Student: What is the target, and where does the binder sit?

Tutor: It is a PTS EIIA type-2 domain-containing protein from Bacillota. The site combines a helical face with neighbouring loops.

Student: Here is the target: MIDERLIILDSSLSSKSEVLHYLAEQTKGVGYLGNVERYLMTVNEREKEFSTAIGHSVSIPHGKSQEVLQPFICFIRTLQKIPWDQIENEVDLIFLLGIPEKQKGTLHLKILAEISKKLLDESFREQLAVGNKETILKQLYQIENNVINH

And the starting 65-residue minibinder: MSRRRRRERAFRRALLLNFLIDGIRSGEPLTPADERYMRRVVRLLAAGVLPPEDVEERFAAAFRR

Here is the predicted structure of the unmutated complex.
Amino acid sequence: MIDERLIILDSSLSSKSEVLHYLAEQTKGVGYLGNVERYLMTVNEREKEFSTAIGHSVSIPHGKSQEVLQPFICFIRTLQKIPWDQIENEVDLIFLLGIPEKQKGTLHLKILAEISKKLLDESFREQLAVGNKETILKQLYQIENNVINH
Amino acid sequence: MSRRRRRERAFRRALLLNFLIDGIRSGEPLTPADERYMRRVVRLLAAGVLPPEDVEERFAAAFRR
Repeated sequence: MIDERLIILDSSLSSKSEVLHYLAEQTKGVGYLGNVERYLMTVNEREKEFSTAIGHSVSIPHGKSQEVLQPFICFIRTLQKIPWDQIENEVDLIFLLGIPEKQKGTLHLKILAEISKKLLDESFREQLAVGNKETILKQLYQIENNVINH
Repeated sequence: MSRRRRRERAFRRALLLNFLIDGIRSGEPLTPADERYMRRVVRLLAAGVLPPEDVEERFAAAFRR
């Protein structure tokens, strides 16, 4: 679920579309994702139902798709604030989550719950904003461990 | 209510709404009554009528399964 190649820090990408496409292409490159465009259609459909911009410059775009070959978490920190939704919420701390279509819904909700618990911690948000890859990678492994081990 | 507390409450509300919406979308076997209940909770939470604290308590119980 976690791979250091899916953690991108201090990126110059400046739009929602660029960020989502870049992360999906990286995920395909590590072998966790098939067709990028079909996956991103599901992400965009979910985003339209209710924005995943949640405050504190954080968004959690995600999608359940046949194209997701195993669960994954991407993270990107951008140098510029990115307009994310129709009410002009801006983000620079962005997760992208992928869940296989045949996966039981309990895994999907566990991943969201564990990420949400971490995001409620101000110290975790500070680490996302200014931390290095090793620090952030360690935090994401904790999320994976909690998802697997309850 | 202070600006910081208002921002934190809005953050918790957004997290809860995302979680509940994904619960409805997940295709988990929900009875029609459970789905109607969850959709009502989503509407009340989004409208600011239902405090996120009350919904968060229900989340804690769900995570123990």

How do they meet?

Tutor: The binder's first helix lies across the target's Phe50, Ile54, Leu112 and Leu120, with polar links to Arg46 and His62. Every structure and binding verdict here is computed, not measured.

Student: What does F11L/A14N do?

Tutor: It comes out ahead in the prediction and becomes the parent. Leu11 keeps phenylalanine's contacts with target Ile54, His56 and Leu120, losing Gly55 and Leu119. Asn14 adds a hydrogen bond to the target's Ile54 backbone, which alanine's methyl cannot make. Either substitution could be responsible.

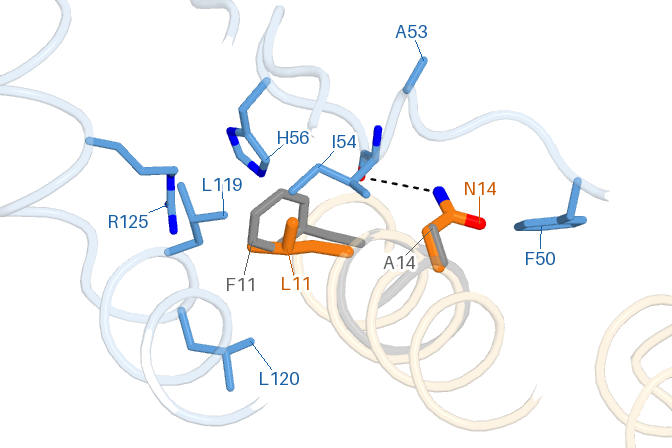
F11L/A14N near target Ile54, His56 and Leu120, with old side chains gray, new ones orange and target residues blue. These views use one predicted model apiece and draw its polar contacts as dashes; the discussion ignores those that don't recur across predictions.

Student: And L17I/R64L?

Tutor: That ranks better, and both are kept. Ile17 rests on target Phe50, as leucine did. Binder Arg64 had no stable partner, while leucine grazes target Lys117 and Leu120. These small differences leave the gain unexplained.

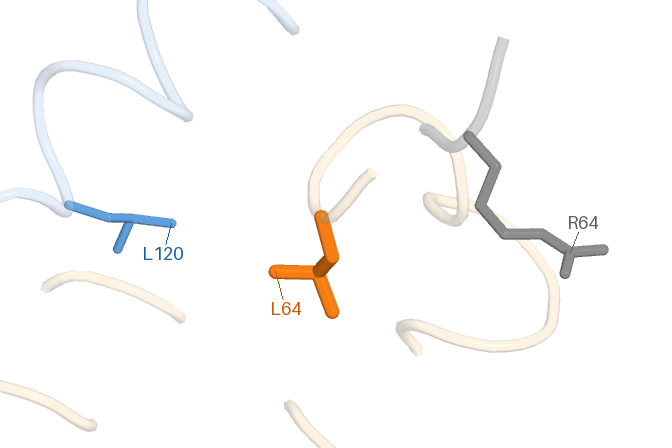
R64L near target Leu120, with the old binder overlaid on the new pose.

Student: What about S26F/G48E?

Tutor: It is far superior by the score and becomes the parent. Ser26 hydrogen-bonded to target His108; the larger phenylalanine instead covers Gly105, Thr106 and Leu109. Binder Asp34 also gains a hydrogen bond to target Thr106. Binder position 48 has no lasting contact either way, but this step cannot separate the substitutions.

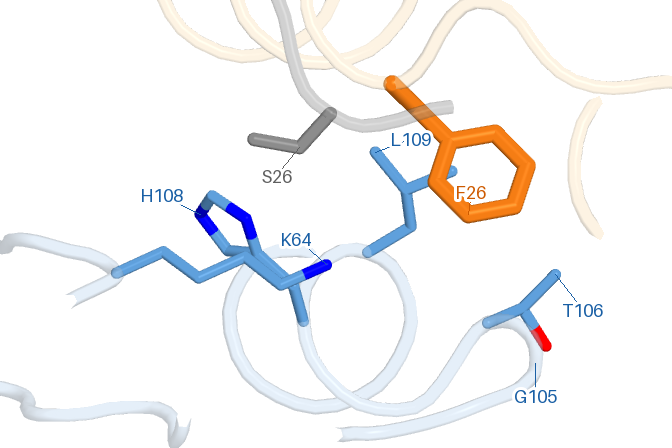
S26F beside target Gly105, Thr106, His108 and Leu109.

Student: How does N14V/I17A fare?

Tutor: It ranks about level, so the parent stays. Val14 still touches target Ile54 without the hydrogen bond, and Ala17 still reaches Phe50. Neither that bond nor bulk at binder position 17 seems essential.

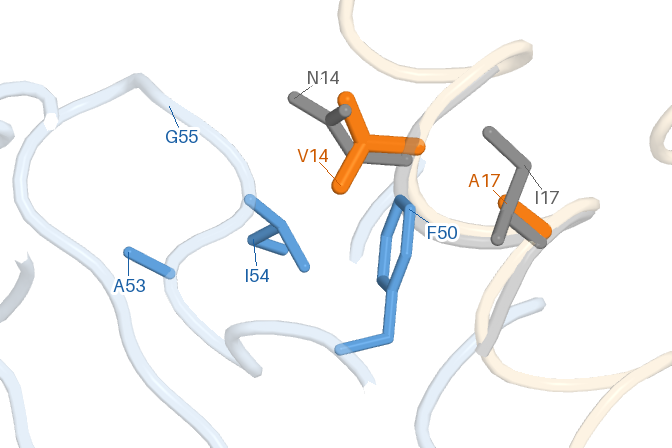
N14V/I17A beside target Phe50 and Ile54.

Student: And N18Y/D22F?

Tutor: It is expected to be a much weaker binder. Asn18 hydrogen-bonded to target Arg46 and the Ser51 backbone, while Asp22 formed a salt bridge with Arg46 and a hydrogen bond with His62. The rings touch target Leu112 and its neighbours but make none of those bonds, probably leaving polar groups unsatisfied.

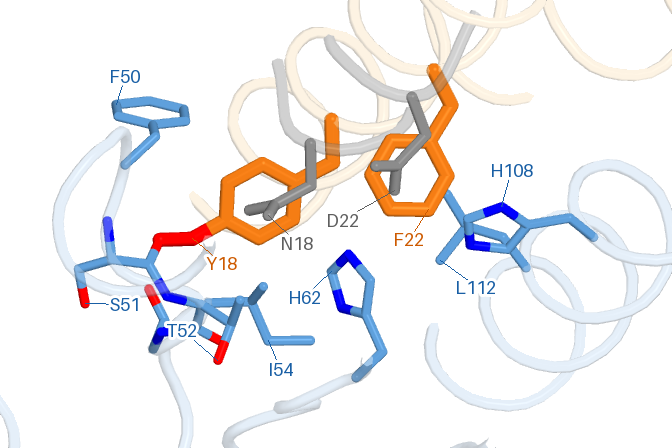
N18Y/D22F among target Ser51, Thr52, His62 and Leu112.

Student: What follows from R7K/E8V?

Tutor: The score hardly moves. Lys7 stays against target His56 without arginine's hydrogen bond. Val8 only brushes His56, giving up glutamate's salt bridge to target Arg125. These polar links look dispensable.

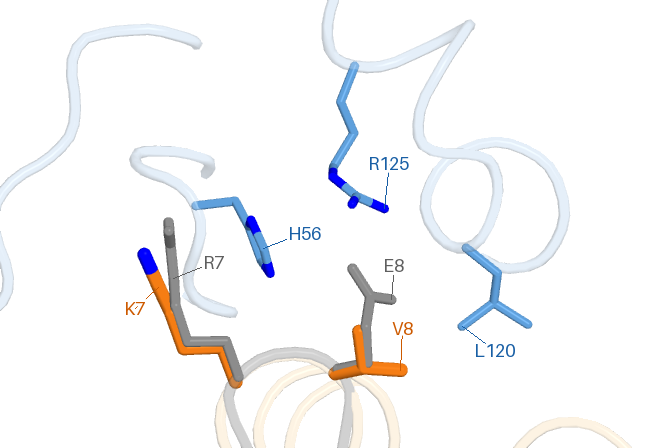
R7K/E8V near target His56 and Arg125.

Student: And N14K/V41I?

Tutor: The prediction is essentially a tie. Lys14 keeps contact with target Ile54 but drops the backbone bond. Ile41, slightly larger than valine, reaches target Lys117 as well as Ala113, without evident benefit.

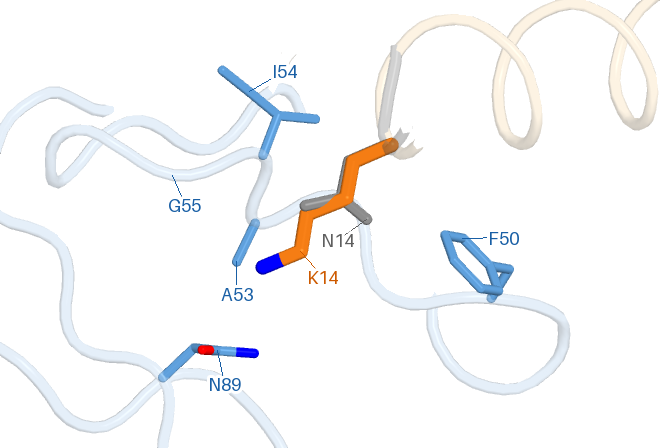
N14K beside target Ala53, Ile54 and Gly55.

Student: What happens with I17A/F26S?

Tutor: It ranks about the same as the parent. Ala17 retains target Phe50, while Ser26 keeps Leu109 but loses Gly105 and Thr106. So the ring alone cannot confidently be credited with the S26F/G48E gain, which the contacts do not fully explain.

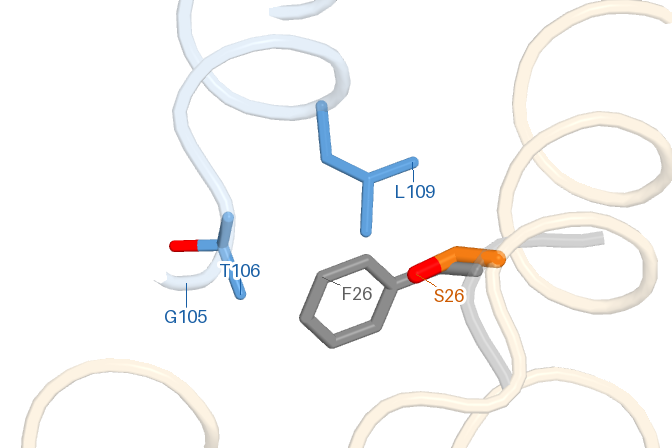
F26S beside target Gly105, Thr106 and Leu109.

Student: How about R4N/D34P?

Tutor: It falls far behind in the prediction. Arg4 paired with target Glu122; Asp34 paired with Lys110 and hydrogen-bonded to Thr106. Neither replacement holds a contact. Proline, lacking a backbone amide hydrogen, may also disturb the binder's second helix, so the cause is uncertain.

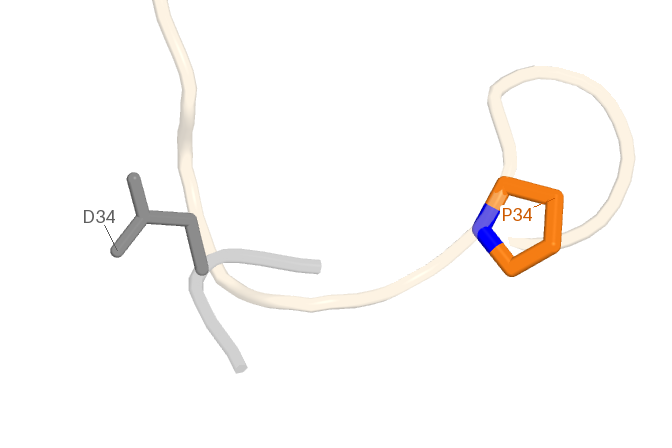
D34P, with the old binder overlaid on the new pose and no target residue close enough to draw.

Student: And L15F/D22L?

Tutor: It is predicted to destabilize the complex. Phe15 gains target Ile60 but loses leucine's contact with Leu120. Leu22 touches target His108, Leu109 and Leu112, without aspartate's bonds to Arg46 and His62. Both steps that remove binder Asp22 suffer, suggesting those bonds matter, though neither isolates it.

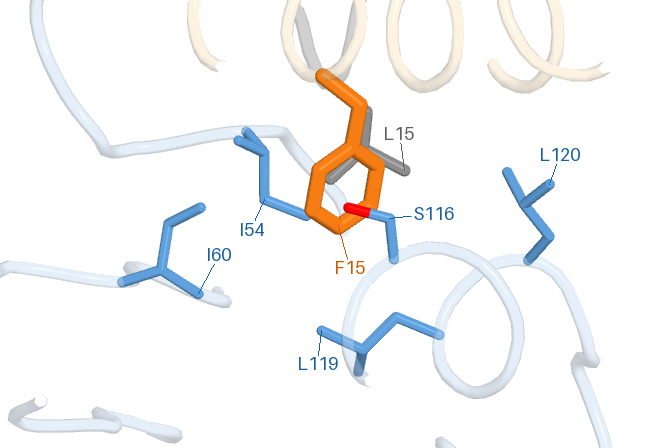
L15F among target Ile54, Ile60, Leu119 and Leu120.

Student: What does L11K/L45M give?

Tutor: It ranks far worse, and the binder sits differently. Leu11 nestled against target Ile54, His56 and Leu120, whereas lysine finds no stable partner. Met45 keeps leucine's contacts with target Ser116 and Leu120 and adds Lys117. A charge facing a largely hydrophobic patch is the likelier culprit.

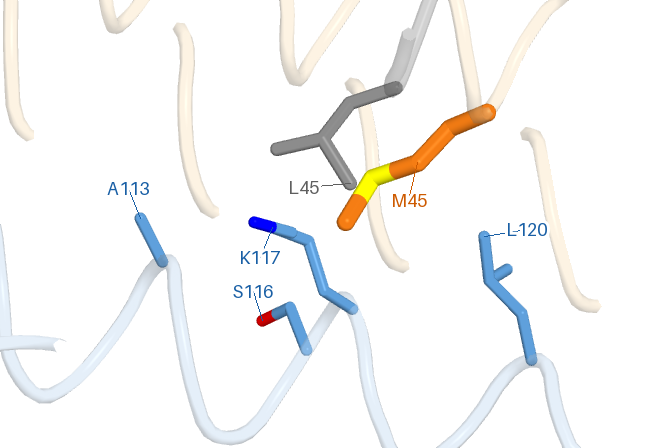
L45M near target Ser116, Lys117 and Leu120.

Student: And L11P/V41I?

Tutor: It is far inferior by the score. No reliable placement emerges, so the new contacts are unknown. V41I was tolerated alongside N14K, which points to Pro11: it probably distorts the first helix where leucine met target Ile54, His56 and Leu120.

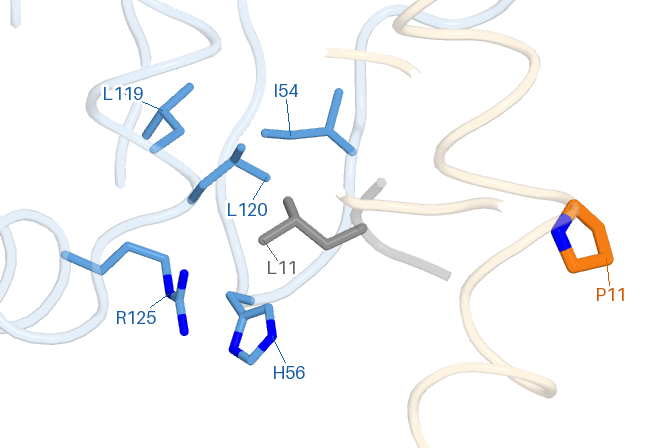
L11P overlaid on the earlier pose, near target Ile54, His56 and Leu120.

Student: What about F26V/M38W?

Tutor: The pair comes out behind in the prediction. Val26 keeps target Gly105 and Leu109 but loses Thr106. Trp38 adds target Lys110 to methionine's Thr106 and Leu109, while binder Asp34 loses its bonds to Thr106 and Lys110. Since serine was tolerated at binder position 26, crowding by tryptophan is plausible.

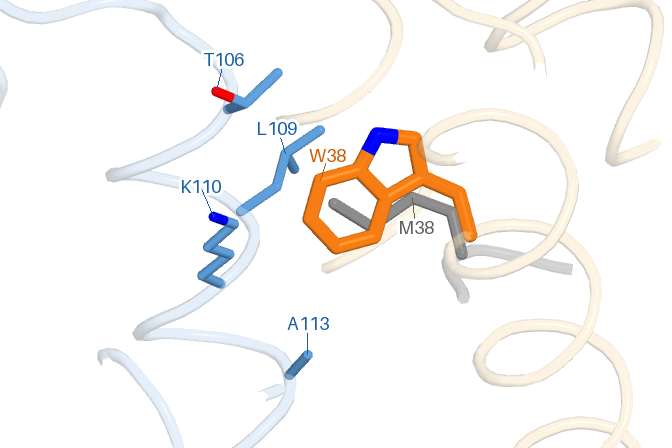
M38W beside target Thr106, Leu109 and Lys110.

Student: And R12M/I17L?

Tutor: The ranking is practically unchanged. Met12 only skims target Leu120, where arginine rested, and Leu17 takes isoleucine's place on Phe50. Both positions appear permissive.

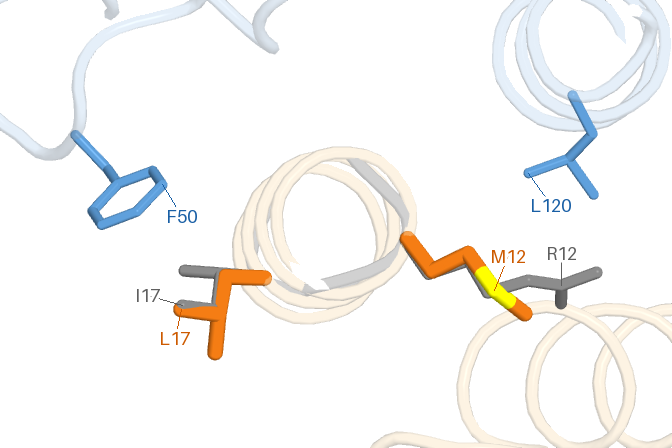
R12M/I17L near target Leu120 and Phe50.

Student: How does F26H/L44N compare?

Tutor: It is expected to bind far more weakly. His26 leaves target Gly105, Thr106 and Leu109, just grazing Glu49. Asn44 loses leucine's contact with target Leu120, and binder Met38 and Leu45 each lose a contact too. A polar amide may suit that hydrophobic spot poorly, but histidine could share the blame.

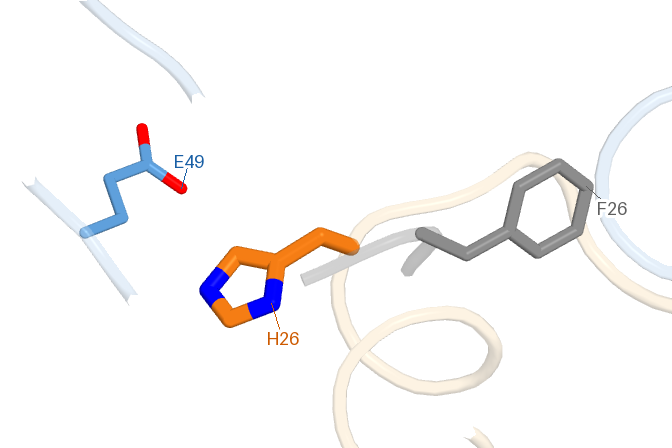
F26H near target Glu49, with the old binder overlaid on the new pose.

Student: And R7M/L44I?

Tutor: It scores on a par with the parent. Met7 lies against target His56 without the hydrogen bond. Ile44 only brushes target Lys117 and Leu120, so staying hydrophobic may matter more there than leucine's closer fit.

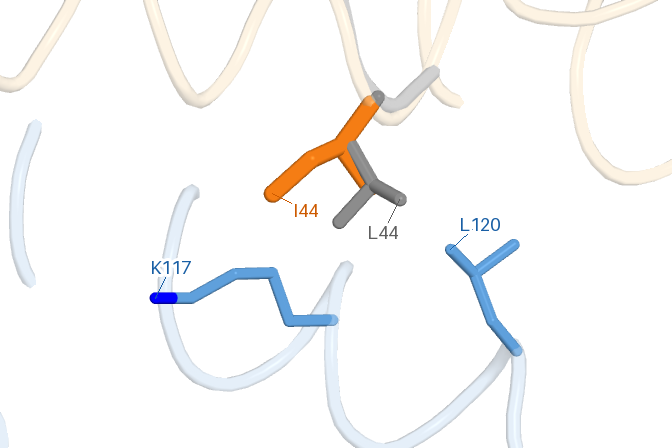
L44I near target Lys117 and Leu120.

Student: Which design is best overall?

Tutor: The one carrying F11L/A14N, L17I/R64L and S26F/G48E. It ranks far better than the start, with a confidently predicted interface.

Its sequence is: MSRRRRRERALRRNLLINFLIDGIRFGEPLTPADERYMRRVVRLLAAEVLPPEDVEERFAAAFLR

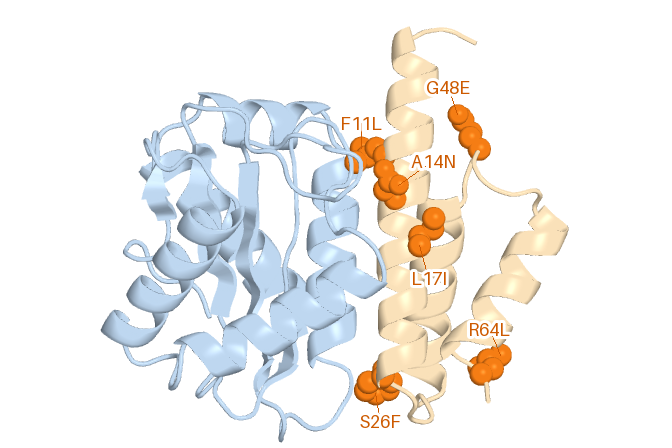
The final complex, target pale blue and binder pale orange, with side chains changed from the start as orange spheres.

Student: So what does this target want from a binder?

Tutor: The predictions favor hydrophobic side chains against its Ile54 and Leu120 patch, supplied by binder Leu11, Leu15 and leucine or isoleucine at 44. They favor compact polar partners for its charged and polar groups: binder Asn18 and Asp22 for target Arg46, Ser51 and His62, and binder Asp34 for target Thr106 and Lys110. Binder positions 7, 8, 12, 14, 17 and 41 tolerate the alternatives tried, and 26 accepts phenylalanine or serine.

Because substitutions came in pairs, the warnings are inferences. In the binder, the predictions argue against helical prolines, lysine at 11, asparagine at 44, tryptophan at 38, and trading the polar bonds at 18 and 22 for hydrophobic bulk.